Mutating a minibinder against RecX

The starting design was a 93-residue minibinder that laid a β-sheet and a neighbouring loop against a largely helical face of the regulatory protein RecX from Microbacteriaceae. Every gain, loss or tie in binding described here was a computed judgement, and the structures too were predicted rather than measured.

Target: MHALTRRGMSRWELQKTLLSRELDPDVVEAELERLERVGLLDDAALAETFVRTQHERKGLGRGAITAELRRRHVDQKHIEAALEQIDDDGEQTRANELALKRAGQLSSYDFETAKRRLYGFLARKGYSSGVVRVAVDSALSARSSGVRFR

Starting design: MLKLIKLGYPGVFTAEEGFSGDIKYLTVYIVPPDNDEIWFFLVFHLKDGREIELVATLNKETNSYEIEGEDIEENPEALKIAEEVVEEYIKSR

Backbone model:
Amino acid sequence: MHALTRRGMSRWELQKTLLSRELDPDVVEAELERLERVGLLDDAALAETFVRTQHERKGLGRGAITAELRRRHVDQKHIEAALEQIDDDGEQTRANELALKRAGQLSSYDFETAKRRLYGFLARKGYSSGVVRVAVDSALSARSSGVRFR
Amino acid sequence: MLKLIKLGYPGVFTAEEGFSGDIKYLTVYIVPPDNDEIWFFLVFHLKDGREIELVATLNKETNSYEIEGEDIEENPEALKIAEEVVEEYIKSR
């Protein structure tokens, strides 16, 4: 029996699903290889689509995207190739924008608490420590200056 | 013992085994704000789809640390794991 690839499944996810149905492991492996040959199973394409949708629609940084694809057992080489879609300057700009918006919600906290909350917010979005530090410093500098520009 | 696996991105780790309760997997973001401290953002992903976030703050000079989180008292396994993550980090330095 040929199993049709569900949209958005990695090779590992499909393998796990087929093995949970108690199918012969050799039959499962042969089917996975067949699906790969005909282009119905493609972890590289999955990674490309995932990076585009998560970064563009949810503002996720490289770290969160990598974490999810690795949890889904997508090969690191596919992840690295897909992440080339993300422009470094664009990532920093987005992180800065997110930090600034979030900082407005944290005005009731003292400086160190607001800083930790911003770091956590951006870290969970998957931005690198260098990107986070720049974005948080920028957002909190606007707060501490006491001067606002529109 | 909890085994952290580097996810191929600096400062991001996961553990997918070593849990006895509701936790499905853990993602750890290690984000040092300066040269004096290391901050750990620990996101516990539960089997029912909920998430628990704990924050550990480590002083690099003294190796003392604090762990904070909403409803931390209601999540003793998560707290214990967070302590293990920080302690293992200290030992591995």

The binder's loop residues L7 and Y9 sat on the target's R62 to R70 stretch, with Y25 beside the target's R71. Further across the sheet, Y29, V31, W39, F41 and V43 covered the target helix running from K115 to R124, while the binder's E51, E53 and E68 paired with its arginines. Each design was made from the best so far, the incumbent, and compared with it. All mutations were in the binder.

The first design carried P33D, replacing a loop proline that packed on the target's Y119. The prediction: probably a worse binder. The variant could not be placed on the target with confidence. Aspartate is a poor partner for an aromatic face and leaves a backbone freer than proline does, and either could have contributed.

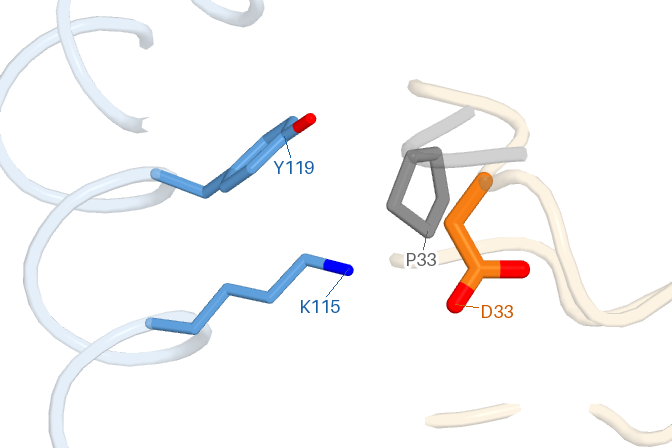
P33D beside the target's K115 and Y119, with the old side chain in gray, the new one in orange and target residues in blue. These views use one predicted model apiece and draw its polar contacts as dashes; the text follows the consensus of the predictions, so the two can differ.

Y29R changed a strand 2 tyrosine that lay on the target's A123 and R124. In the modelled complex, this variant bound far less favorably than the incumbent. No reliable pose emerged, but a plausible reading is that the ring supplied packing that a flexible, positive side chain could not, particularly next to another arginine.

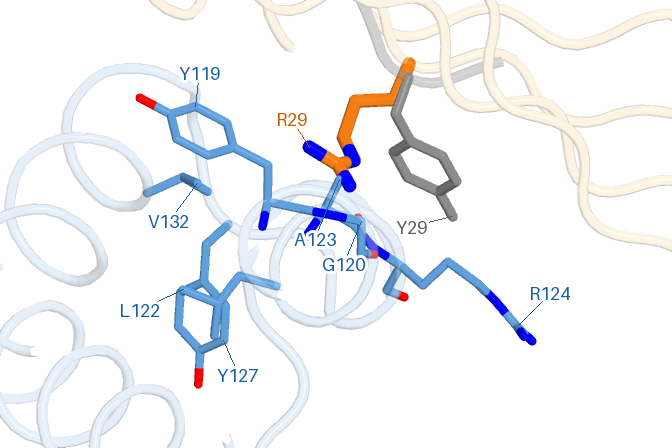
Y29R laid onto the earlier design's pose, near target residues including Y119, A123 and R124.

The next design combined V12T, Y29F and P33D. V12, on strand 1, only grazed the target's G63 and A67, while Y29 and P33 held the target's A123, R124 and Y119. After these mutations, the predicted affinity was much lower, and the binding mode was uncertain. The drop exceeded that of P33D alone, suggesting a further cost from the polar threonine, the missing tyrosine hydroxyl or both.

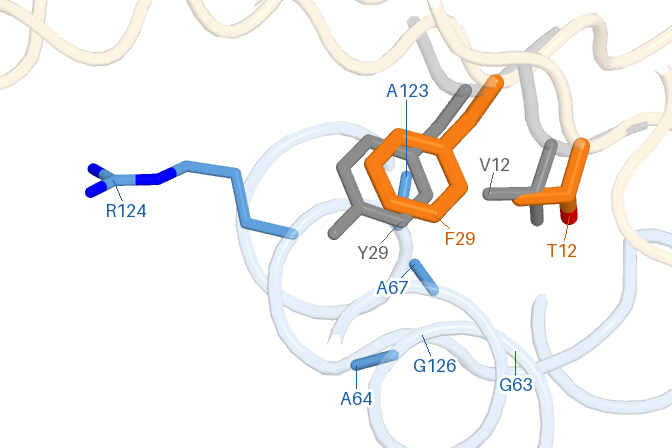
Y29F and V12T, with the target's G63, A67, A123 and R124.

Y29E, P33D and W39E then came together. The added site, W39 on strand 3, stretched across the target's K115, R116 and Y119. The verdict: probably a far worse binder, with no dependable placement. Acids might seem suited to so basic a surface, but these removed much of the binder's nonpolar cover for the helix, and charge apparently did not compensate.

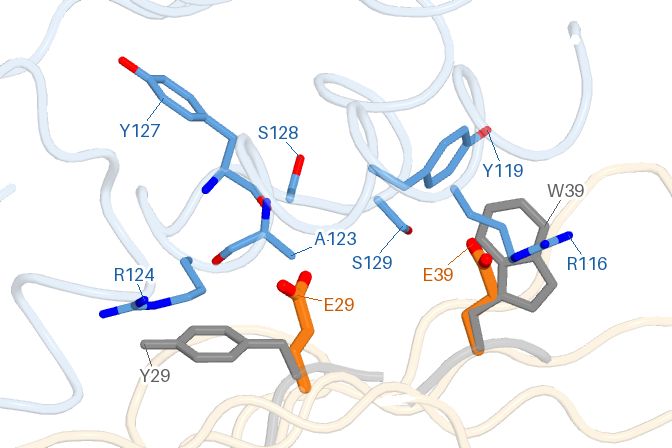
W39E and Y29E laid onto the earlier design's pose, by the target's R116, Y119, A123 and R124.

E53Q altered a strand 4 glutamate that formed a salt bridge with the target's R124. The variant was computed to bind far less favorably than the incumbent, and its pose was unresolved. Glutamine keeps nearly the same shape without the charge, so the charge itself seemed to matter, even with the binder's E51 still present.

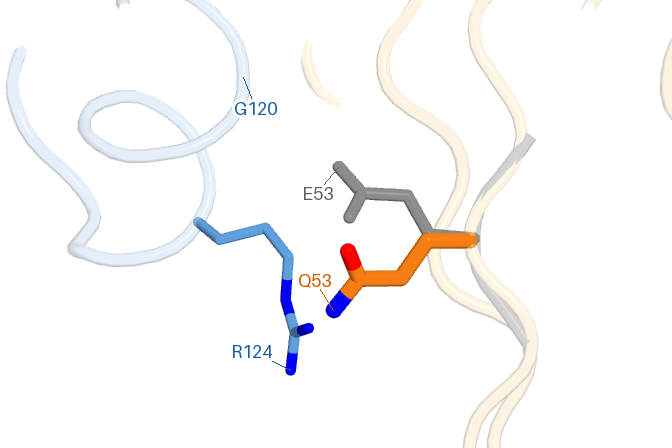
E53Q laid onto the earlier design's pose, with the target's G120 and R124.

K24S and F41L were tried as a pair. K24, on strand 2, sat close to the like charge of the target's R71, and F41, on strand 3, packed on the target's Y119, G120 and A123. With both mutations, the expected affinity was much lower, and no convincing complex formed. Glycine and alanine leave a flat patch on a helix that suits a ring. Losing that fit may have outweighed any relief from repulsion, though the mutations were not separated.

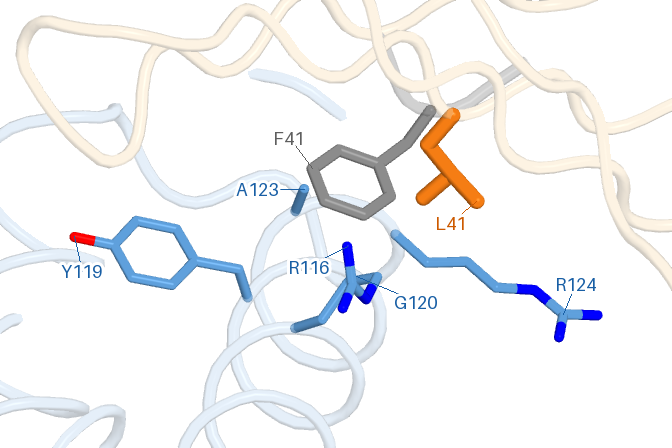
F41L facing the target's Y119, G120 and A123.

G8A and E53F changed a loop glycine that brushed the target's T66 and Q76, and the glutamate paired with its R124. The call: probably a much worse binder. The model gave no trustworthy arrangement. The result agreed with a need for negative charge at position 53, although alanine might also have strained the loop.

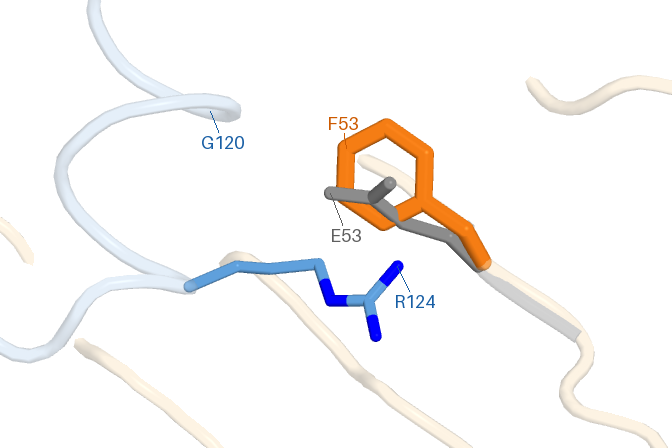
E53F laid onto the earlier design's pose, near the target's G120 and R124.

V43D replaced a strand 3 valine that rested against the target's R124. In the modelled complex, the variant bound about as favorably as the incumbent, which stayed in place. D43 kept the packing and added a salt bridge to R124, and the binder's F41 now touched that arginine too. However, the binder's E51 and E53 lost their bridges to it. The arginine seemed simply to have exchanged partners.

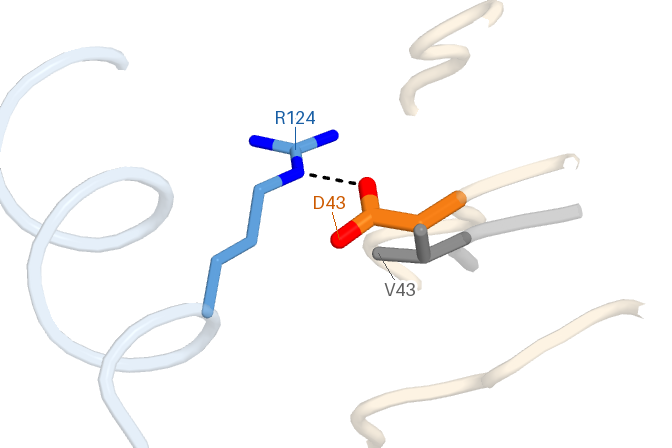
V43D next to the target's R124.

V12I and F41P altered the valine skimming the target's G63 and A67 and the ring lying over its G120. Afterwards the predicted affinity was lower, and the pose was in doubt. Proline removes both the ring and a backbone hydrogen-bond donor from a strand, making it the likelier culprit, but isoleucine was not tested separately.

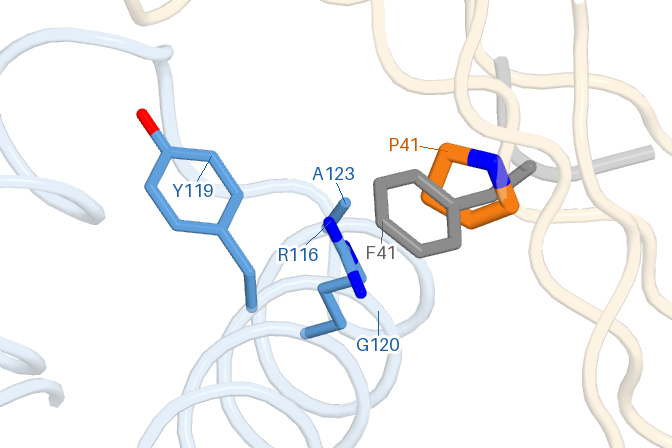
F41P opposite the target's R116, Y119, G120 and A123.

R50K and E68T followed. R50, on strand 4, had no lasting contact with the target, whereas E68, on strand 5, formed a salt bridge with the target's R116. The prediction: probably a better binder. It became the incumbent, carrying both mutations forward. Neither new residue engaged the target steadily, so the contacts did not explain the gain. Threonine's liking for β-strands may have helped, and the bridge to R116 appeared dispensable.

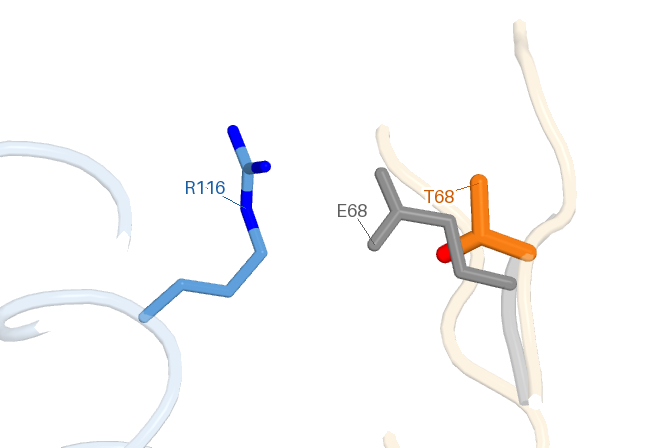
E68T and the target's R116.

Y9Q changed the loop tyrosine that nestled among the target's R62, G63, T66 and S128. This variant was modelled as binding less favorably than the incumbent. Glutamine retained only the contact with G63. A broad ring could evidently span this site in a way that a slender polar side chain could not.

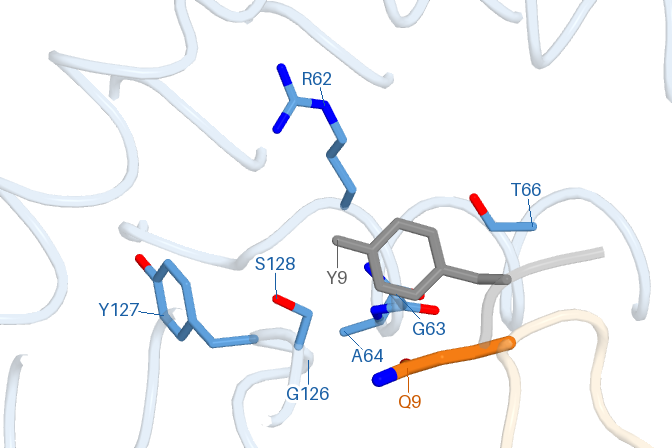
Y9Q among the target's R62, G63, T66 and S128.

Y25D and E51K replaced the strand 2 tyrosine leaning on the target's R71 and a strand 4 glutamate bridging to its R124. After these mutations, the computed affinity was much lower, with no well-defined pose. One removed an aromatic partner from an arginine, and the other put positive charge near an arginine. Either could have been costly.

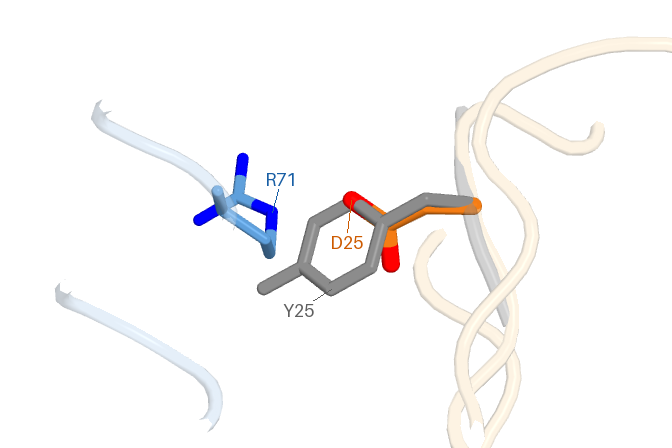
Y25D laid onto the earlier design's pose, beside the target's R71.

W39E and F41Y addressed the strand 3 aromatics, which in this incumbent covered the target's K115, R116, Y119 and G120. The verdict: probably a far worse binder. Its position on the target remained uncertain. Losing the large indole was the more drastic change, though a hydroxyl pressed against the helix might also have been unwelcome.

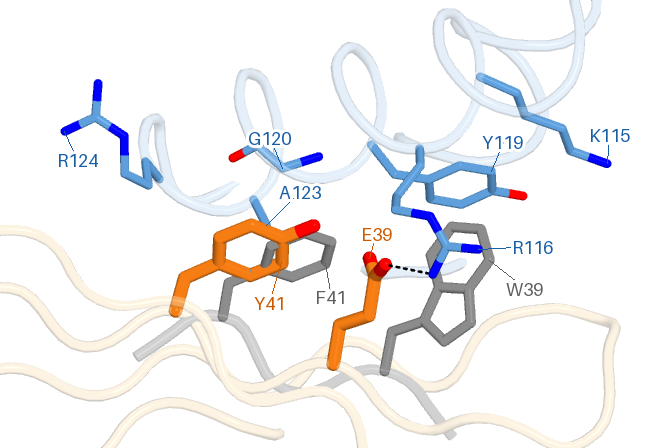
F41Y and W39E along the target helix bearing K115, R116, Y119 and G120.

K6Q, L7P and Y9F all fell in one loop. K6 had only a glancing contact with the target's R70, L7 packed on its A67 and R70, and Y9 occupied the site between its R62 and S128. In the modelled complex, the variant bound more favorably than the incumbent and replaced it. Q6 made no steady contact, while P7 and F9 kept their predecessors' partners. Proline may have stiffened the loop, glutamine removed a positive charge near R70, and phenylalanine preserved the ring, but no single mutation could be credited.

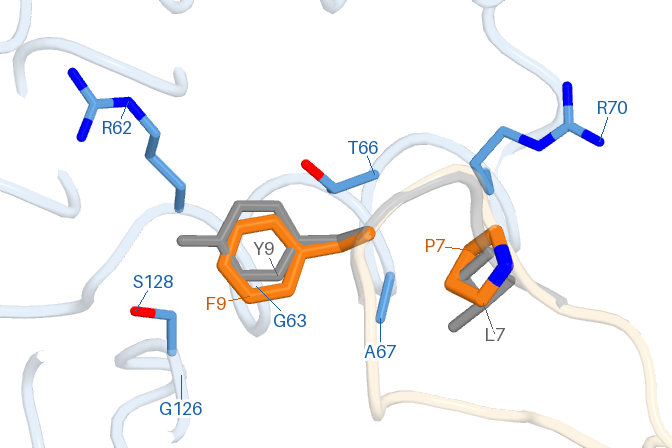
Y9F and L7P against the target's R62, G63, T66, A67, R70 and S128.

P7D, P33G and W39F changed the proline on the target's A67 and R70, the proline on its Y119, and the tryptophan spanning its K115, R116 and Y119. With these mutations, the predicted affinity was much lower. D7 still reached the same partners, but G33 made only faint contact with the target's Y119 and R133, and F39 no longer reached K115. Thinner packing around Y119 and looser loops were both plausible causes.

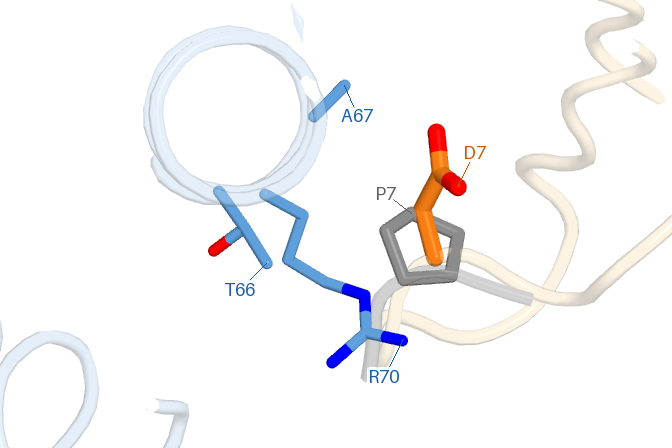
P7D by the target's T66, A67 and R70.

P7Y, F9E and E51D altered both loop residues seated on the target's R62 to R70 stretch, along with a glutamate paired with its R124. The call: probably a much worse binder. Y7 kept the contacts with A67 and R70, but E9 touched only G63, just as glutamine had, and D51 fell out of steady contact. The binder's V31 also left the target's S129, and the backbone of its P32 lost a hydrogen bond to the target's R133. Removing the ring at position 9 probably contributed, although the losses extended well beyond it.

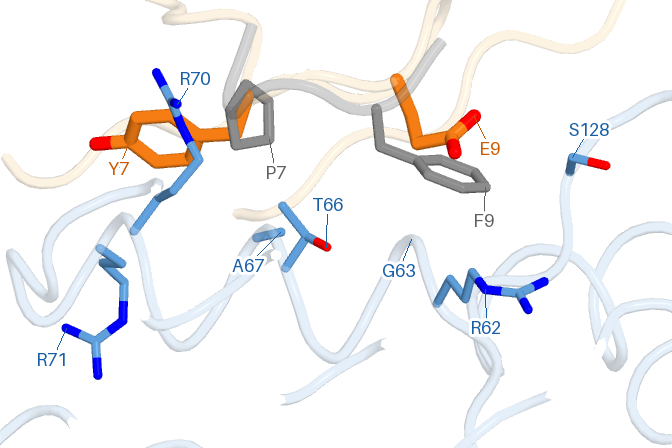
F9E and P7Y with the target's R62, G63, T66, A67 and R70.

E53D shortened the acid that bridged to the target's R124. The variant was computed to bind more favorably than the incumbent and took its place. D53 kept the salt bridge and also packed against the arginine, while the binder's F41 regained contact with the target's A123. Given the glutamine and phenylalanine results, the likely explanation was that aspartate preserved the needed charge while allowing a closer fit.

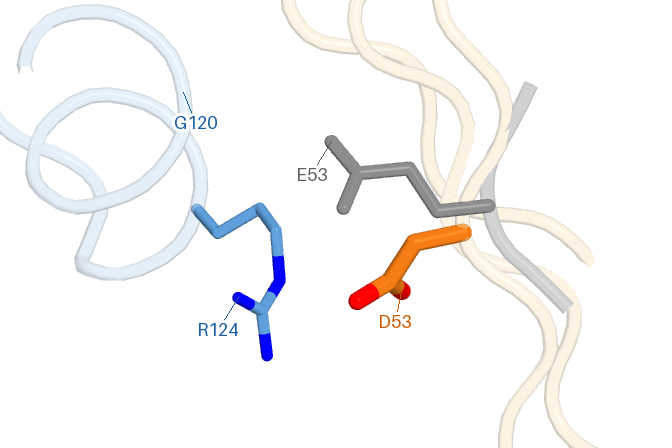
E53D with the target's G120 and R124.

Y29P replaced the tyrosine that by now lay across the target's A123, R124 and G126. After this mutation, the expected affinity was much lower, and no credible pose was found. Proline probably disturbed strand 2 as well as removing the ring. Every design that changed this tyrosine had fared much worse in the predictions.

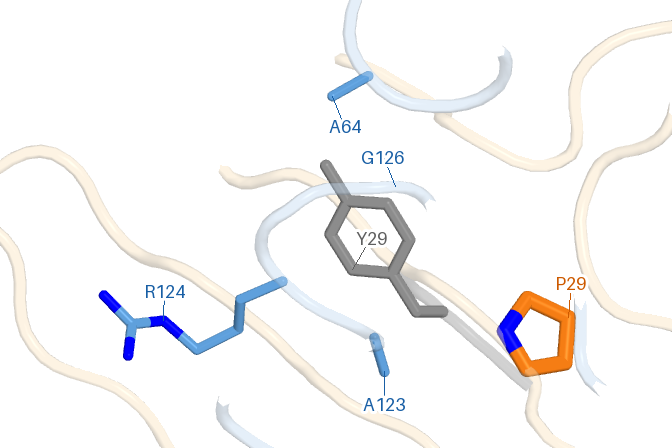
Y29P laid onto the earlier design's pose, near the target's A123, R124 and G126.

The best design overall was the incumbent carrying K6Q, L7P, Y9F, R50K, E53D and E68T. It was predicted to bind far better than the starting design, with a confidently modelled interface.

Final design: MLKLIQPGFPGVFTAEEGFSGDIKYLTVYIVPPDNDEIWFFLVFHLKDGKEIDLVATLNKETNSYEITGEDIEENPEALKIAEEVVEEYIKSR

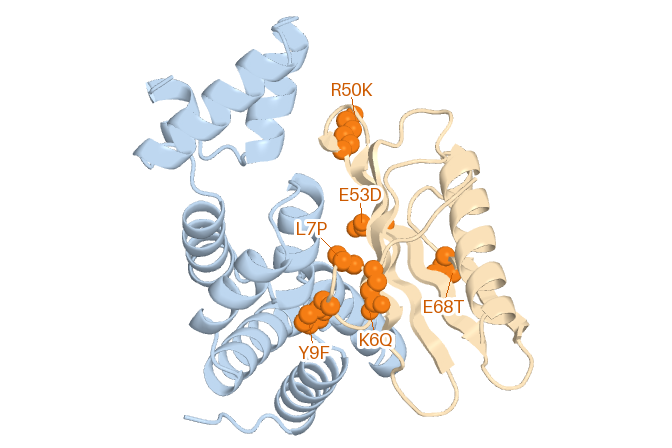
The whole final complex, with the target in pale blue, the binder in pale orange and side chains that differ from the start as orange spheres.

Taken together, the predictions favored broad, ring-shaped side chains on this arginine-rich target, supported by a well-placed acid. They preferred an aromatic at binder position 9 against the target's R62, G63, T66 and S128, tyrosine at 29 over its A123 and R124, and proline at 33 on its Y119. W39 and F41 along the target helix and Y25 on its R71 also looked worth keeping, though they were only changed in combinations. Position 7 held its contacts with varied side chains, with proline in the best design. For the target's R124, the predictions favored an acid at binder position 53, aspartate above glutamate, whereas an extra acid at 43 brought no gain and the one at 68 could be spared. They argued against trading packing rings for charges, neutralizing position 53, adding positive charge beside R124, and putting proline into the contacting strands.